# Designing a nanobody against a STAS domain-containing protein

The target is a STAS domain-containing protein from Calditrichota bacterium.

Target sequence: MFRIEEDARGKMASLKLSGIMIDTDAMALNDRVRQLIGQGKKQIVFDLSEVRLMNSCFGLGILMACWSCLNRAGGELKLASPSAKVLHLLEITKLDQIFDIFDTVTEAKSSFGEELPV

Starting nanobody, numbered sequentially along the chain: QVQLVESGGGLVQAGGSLRLSCAASGFTSDVWRMEWYRQAPGKEREGVAASIGAGHGTRYADSVKGRFTISRDNAKNTVYLQMNSLKPEDTAVYYCNVKAVGSGFGVEDYWGQGTQVTVSA

All structures and binding effects here are computed predictions, and experiments might show otherwise.

## 1. Val31→Asn + Gly53→Ser

Q: The starting nanobody is the first parent. Its Val31, in CDR1, rests against target Met64, Trp67 and Ile98, while Gly53, in CDR2, has no steady contact. How do two polar replacements fare?

A: The pair is predicted to be strongly deleterious. No reliable binding pose emerges. Asparagine probably suits that hydrophobic patch poorly, though serine may share the blame.

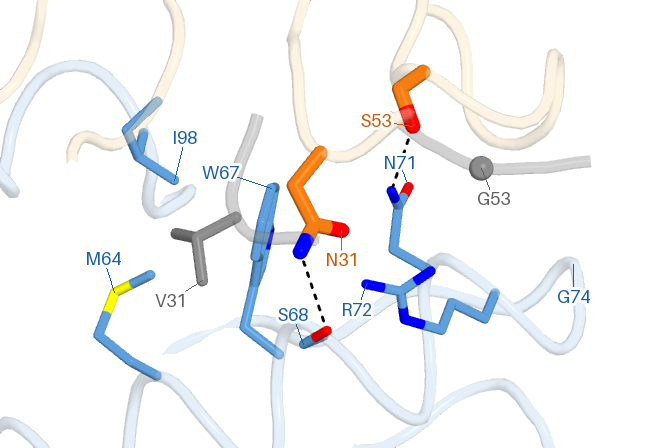
Val31→Asn + Gly53→Ser near target Met64, Trp67 and Ile98, with old side chains gray, new ones orange and target residues blue. Each close-up shows one of several predicted models, with close polar atoms joined by dashes; the description keeps to bonds found in a majority of the models.

## 2. Gly53→Asp + Phe105→Val

Q: Binder Gly53 has no regular partner, and Phe105, in CDR3, touches target Met64. What follows from adding a charge and removing a ring?

A: This variant scores far below the parent. Its placement is uncertain. Valine may be too short to reach Met64, or the charge may be unwelcome.

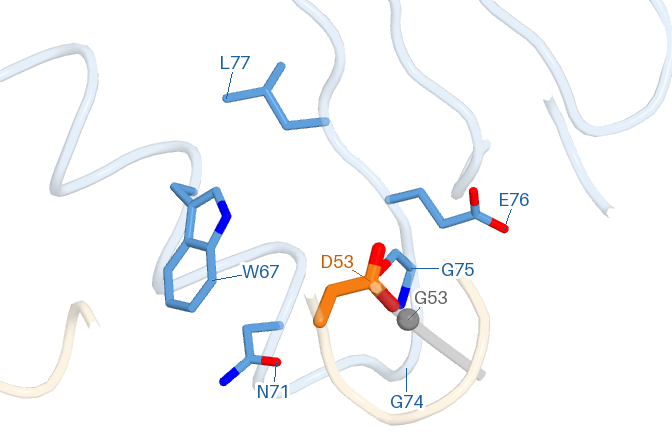
Gly53→Asp with target Trp67, Asn71 and Glu76.

## 3. Val101→Met + Val107→Thr

Q: In CDR3, Val101 meets target Met64, and Val107 meets target Lys94, Leu95 and Ile98. What if one lengthens and the other turns polar?

A: The predicted effect is strongly deleterious. Without a dependable pose, the cause is conjecture: threonine brings a hydroxyl to a largely nonpolar contact, and methionine needs more room.

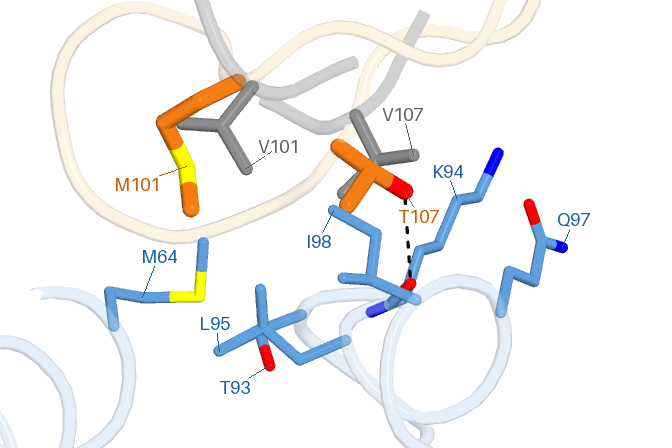
Val101→Met + Val107→Thr with target Met64, Lys94, Leu95 and Ile98.

## 4. Lys99→Gln

Q: Lys99, in CDR3, lies against target Gln97. What does a neutral amide do here?

A: On its own, it scores far below the parent. The complex becomes uncertain. Lysine's length or charge may matter, but one contact hardly explains so large an effect.

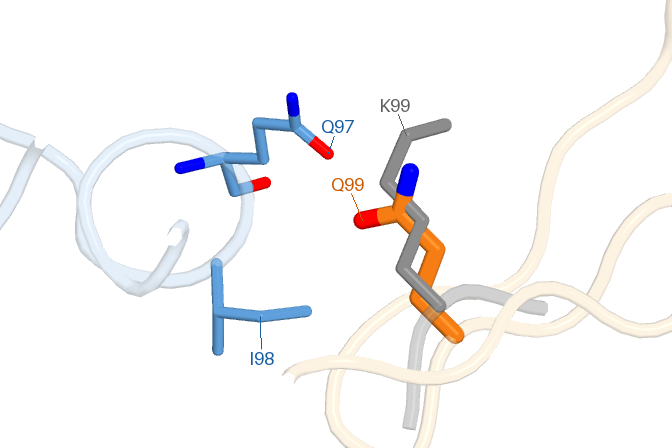
Lys99→Gln with target Gln97 and Ile98.

## 5. Val31→Met + Gly53→Asn

Q: Binder Val31 touches target Met64, Trp67 and Ile98, and Gly53 has no stable contact. How do larger residues compare?

A: They score below the parent. No convincing pose is found. Methionine is still hydrophobic, so shape may matter at position 31, although its effect cannot be separated from asparagine's.

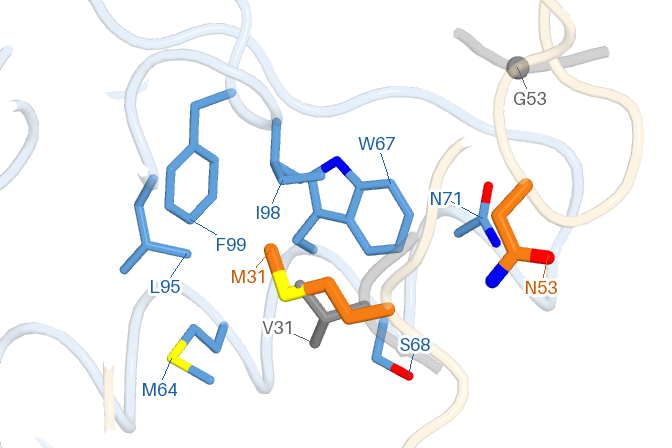
Val31→Met + Gly53→Asn with target Met64, Trp67 and Ile98.

## 6. Ala100→Val

Q: Ala100, in CDR3, only grazes target Ile98. What do two extra methyl groups bring?

A: The replacement is predicted to be deleterious. The binder's position is no longer well defined, perhaps because a branched side chain crowds the loop.

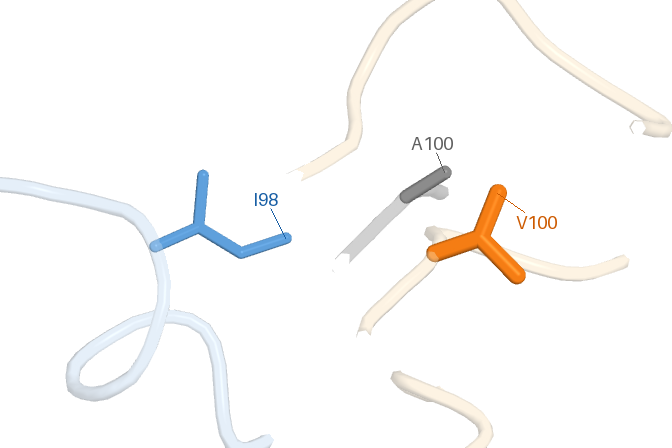
Ala100→Val beside target Ile98.

## 7. Ala54→Leu + Val101→Tyr

Q: Ala54, in CDR2, makes no lasting contact, and Val101 touches target Met64. What happens when both grow?

A: The variant scores far below the parent. It has no trustworthy pose. Either bulky residue could obstruct the fit, and this is the second loss involving a larger residue at 101.

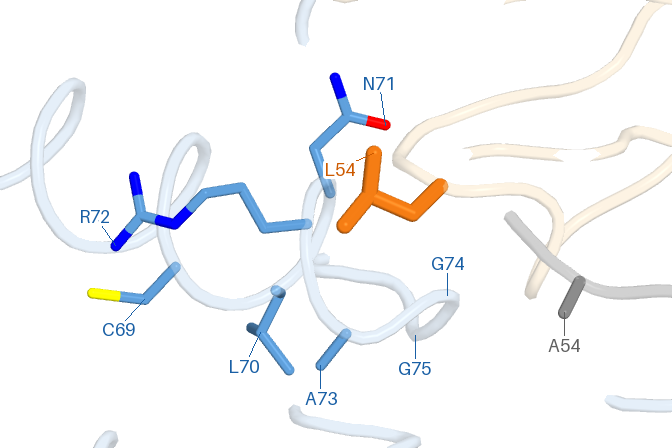
Ala54→Leu laid onto the parent's pose, with target Leu70, Asn71 and Arg72.

## 8. Ala49→Leu + Gly53→Asn

Q: Neither the binder's framework Ala49 nor its Gly53 touches the target consistently. How does this combination score?

A: It scores above the parent and takes its place. The pose shifts: Asn53 lies against target Trp67 and hydrogen-bonds to target Asp100, while Leu49 brushes target Val118. Binder Val48 reaches Val118 too, and binder Arg33 bonds to the backbone of target Gln97. Binder Asp30 loses hydrogen bonds to target Ser68 and Asn71.

The new amide contacts plausibly help. However, Asn53 also appears in variant 5, which loses, so its value may depend on the accompanying replacement.

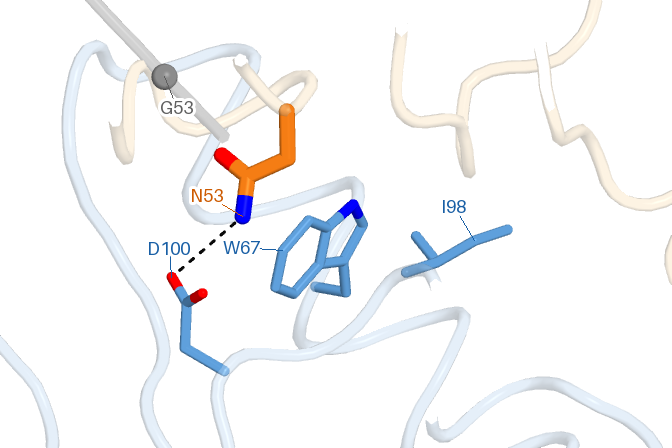
Gly53→Asn with target Trp67, Ile98 and Asp100, the old binder laid onto the new pose.

## 9. Asp30→Thr + Val101→Ile

Q: Asp30, in CDR1, touches target Ser68, forms a salt bridge with target Arg72 and makes a backbone hydrogen bond with target Trp67. Binder Val101 meets target Met64. What is the effect of replacing both?

A: A strongly deleterious result is predicted. The pose is unresolved. Threonine cannot keep the salt bridge, and isoleucine again enlarges position 101, so either could be responsible.

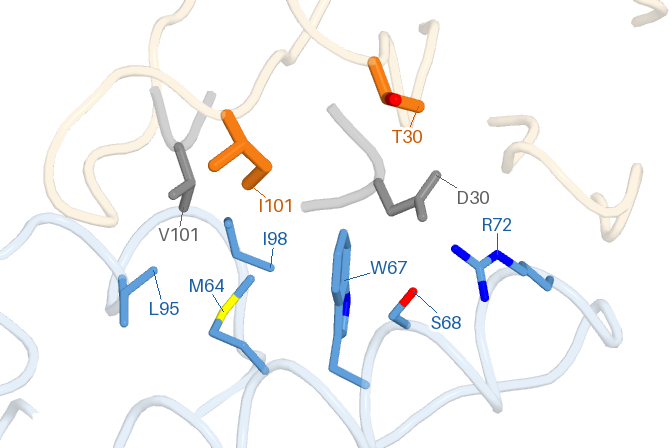
Asp30→Thr + Val101→Ile with target Met64, Trp67, Ser68 and Arg72.

## 10. Ala54→Ser + Gly106→Met

Q: Binder Ala54 now skims target Trp67 and Asn71, and Gly106, in CDR3, skims target Thr93. What do a hydroxyl and a long side chain change?

A: The pair is predicted to be strongly beneficial, and both replacements enter the parent. Ser54 hydrogen-bonds to Trp67 and Asn71, with a further backbone bond to Asn71, while binder Gly55 loses its own bond to that residue. Met106 finds no steady partner. Serine, adding polarity with little bulk, is the likelier contributor, but neither replacement is tested alone.

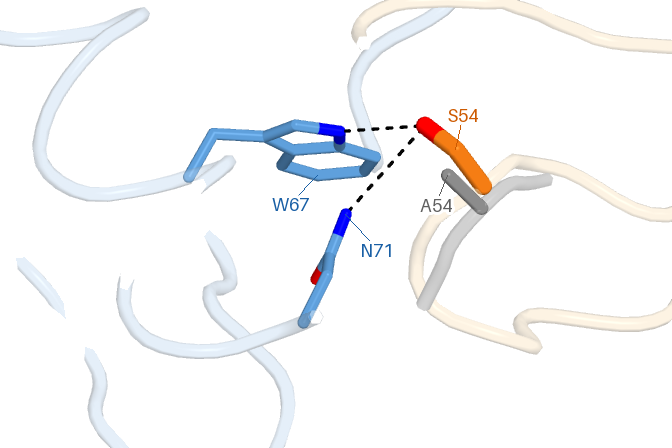
Ala54→Ser with target Trp67 and Asn71.

## 11. Val48→Gly + Val107→Leu

Q: The binder's framework Val48 contacts target Val118, and Val107 contacts target Lys94, Leu95 and Ile98. What if the first shrinks and the second grows?

A: This variant scores far below the parent. In a shifted pose, Gly48 loses Val118, and Leu107 trades Lys94 and Leu95 for target Gln97. Binder Val31 leaves target Met64, Trp67 and Ile98. New CDR1 hydrogen bonds to target Ser68 and Asn71 apparently cannot offset the lost hydrophobic contacts.

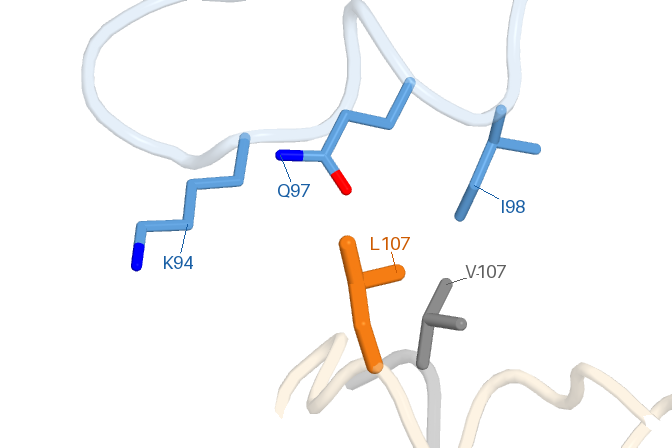
Val107→Leu with target Lys94, Gln97 and Ile98, the old binder laid onto the new pose.

## 12. Gly55→Leu

Q: Gly55, in CDR2, lightly touches target Trp67, Asn71, Gly75 and Glu76. How does leucine fare here?

A: The replacement is predicted to be beneficial, making this variant the parent. Leu55 nestles against target Trp67, Leu70, Asn71, Glu76 and Leu77, between a helix and a strand. Binder Asp30 gains hydrogen bonds with target Trp67 and Ser68, while binder Ser54 and Thr58 each lose a backbone bond. Covering nonpolar surface that glycine leaves bare probably outweighs those losses.

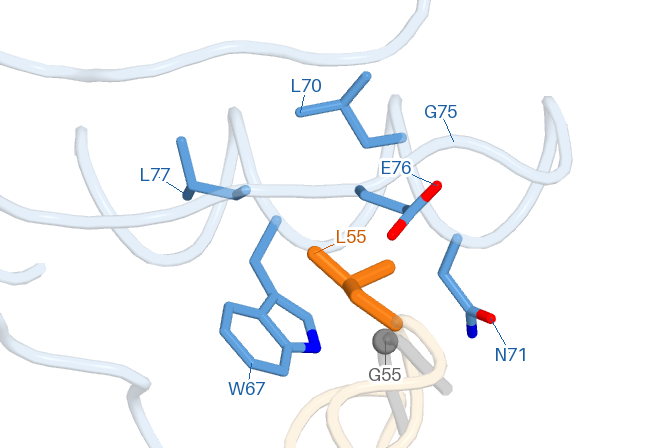
Gly55→Leu with target Trp67, Leu70, Asn71, Glu76 and Leu77.

## 13. Val48→Phe + Leu55→Glu

Q: Binder Val48 meets target Val118, and Leu55 sits against target Trp67, Leu70, Asn71, Glu76 and Leu77. How do a ring and an acid compare?

A: Together they score far below the parent. No pose is credible. Glutamate would put a charge among hydrophobic residues and near acidic Glu76, and phenylalanine may also be too large.

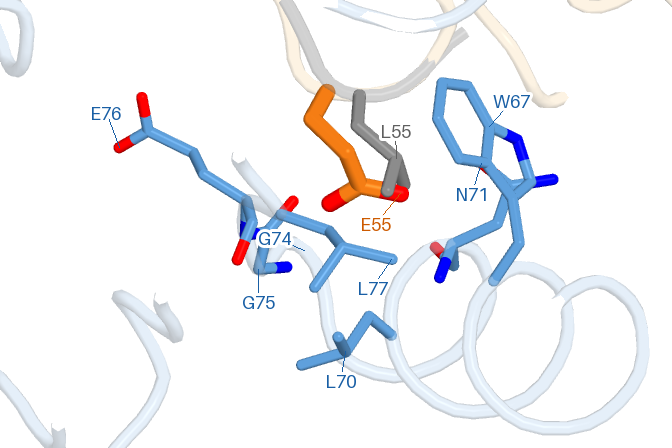
Leu55→Glu laid onto the parent's pose, with target Trp67, Leu70, Glu76 and Leu77.

## 14. Asp30→Ile

Q: Binder Asp30 now hydrogen-bonds to target Ser68 and Asn71 and has a backbone bond with target Trp67. What does a hydrophobic side chain do here?

A: This single replacement is predicted to be strongly deleterious. The binding mode becomes unclear. Isoleucine's side chain cannot hydrogen-bond, which suggests that this polar stretch of helix favors the carboxylate.

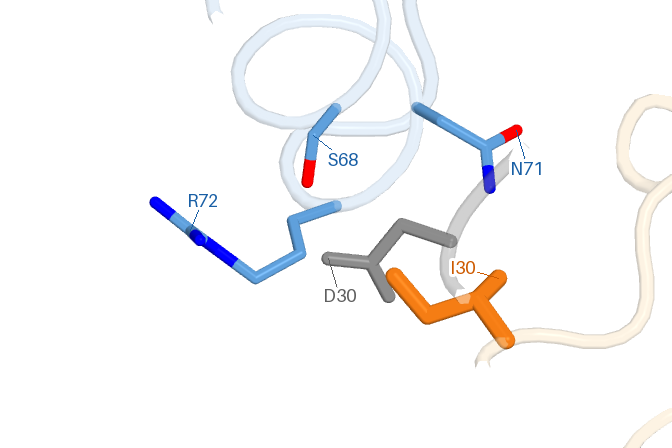
Asp30→Ile with target Ser68, Asn71 and Arg72.

## 15. Asp30→Thr + Phe105→Ile

Q: Binder Asp30 bonds with target Trp67, Ser68 and Asn71, and Phe105 now spans target Ser56, Gly61 and Met64. How do two branched residues score?

A: They score far below the parent. Again the pose is uncertain. Threonine's hydroxyl may be a poor substitute for the carboxylate, and isoleucine lacks the flat ring that can lie over a helix glycine.

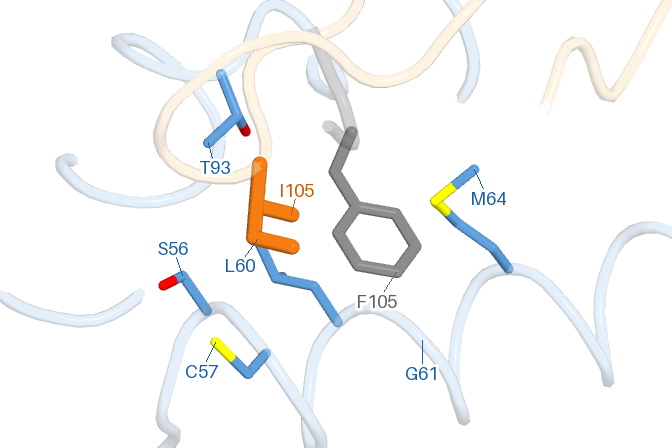
Phe105→Ile with target Ser56, Gly61 and Met64.

## 16. Leu55→Gly + Ser103→Gly

Q: Binder Leu55 contacts target Trp67, Leu70, Asn71, Glu76 and Leu77, whereas Ser103, in CDR3, has no consistent partner. What happens with glycine at both?

A: The prediction is deleterious, so the parent stays. Gly55 makes only glancing contacts, and Gly103 has no steady ones. Binder Ser54 and Thr58 recover their backbone bonds, but Asp30 loses its bonds to target Trp67, Ser68 and Asn71. This largely reverses variant 12, pointing to the missing leucine as the cause.

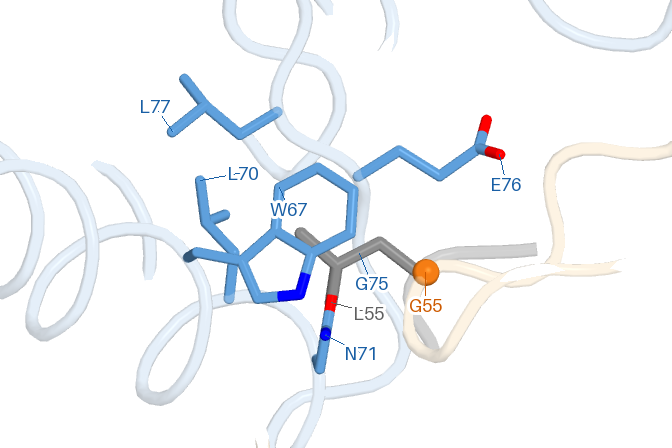
Leu55→Gly with target Trp67, Leu70, Asn71, Glu76 and Leu77.

## What the predictions favor against this target

The best design is variant 12, which scores far above the start and has a confidently modelled interface. It carries Ala49→Leu + Gly53→Asn + Ala54→Ser + Gly55→Leu + Gly106→Met.

Final sequence: QVQLVESGGGLVQAGGSLRLSCAASGFTSDVWRMEWYRQAPGKEREGVLASINSLHGTRYADSVKGRFTISRDNAKNTVYLQMNSLKPEDTAVYYCNVKAVGSGFMVEDYWGQGTQVTVSA

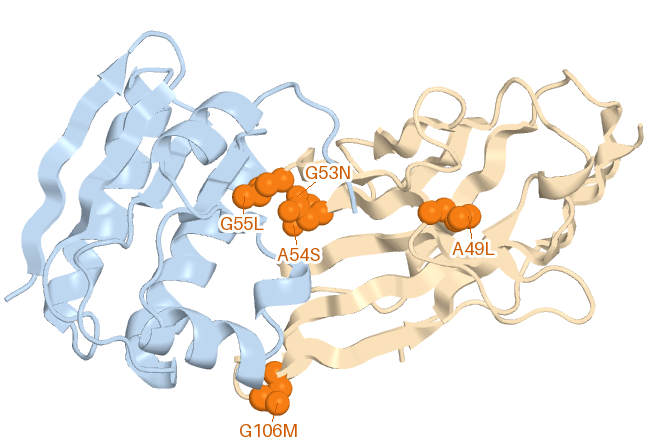
The whole final complex, target pale blue and binder pale orange, with side chains that differ from the start as orange spheres.

The predictions favor a CDR2 gathered around target Trp67: an amide at 53 that reaches target Asp100, a small hydrogen-bonding residue at 54, and leucine at 55. Binder Arg33 and Arg59 form salt bridges with Asp100, and framework Val48 and Tyr60 engage the target's C-terminal tail.

Target Met64, Leu95 and Ile98 appear to suit compact valines at binder positions 31, 101 and 107, with an aromatic ring at 105 against Met64. These positions change only in pairs, so their individual preferences remain tentative.

Single replacements give firmer support for Asp30, Leu55, Lys99 and Ala100 in the binder. The predictions argue against removing the carboxylate at 30 or the lysine at 99, enlarging 100 or 101, and leaving 55 bare or acidic.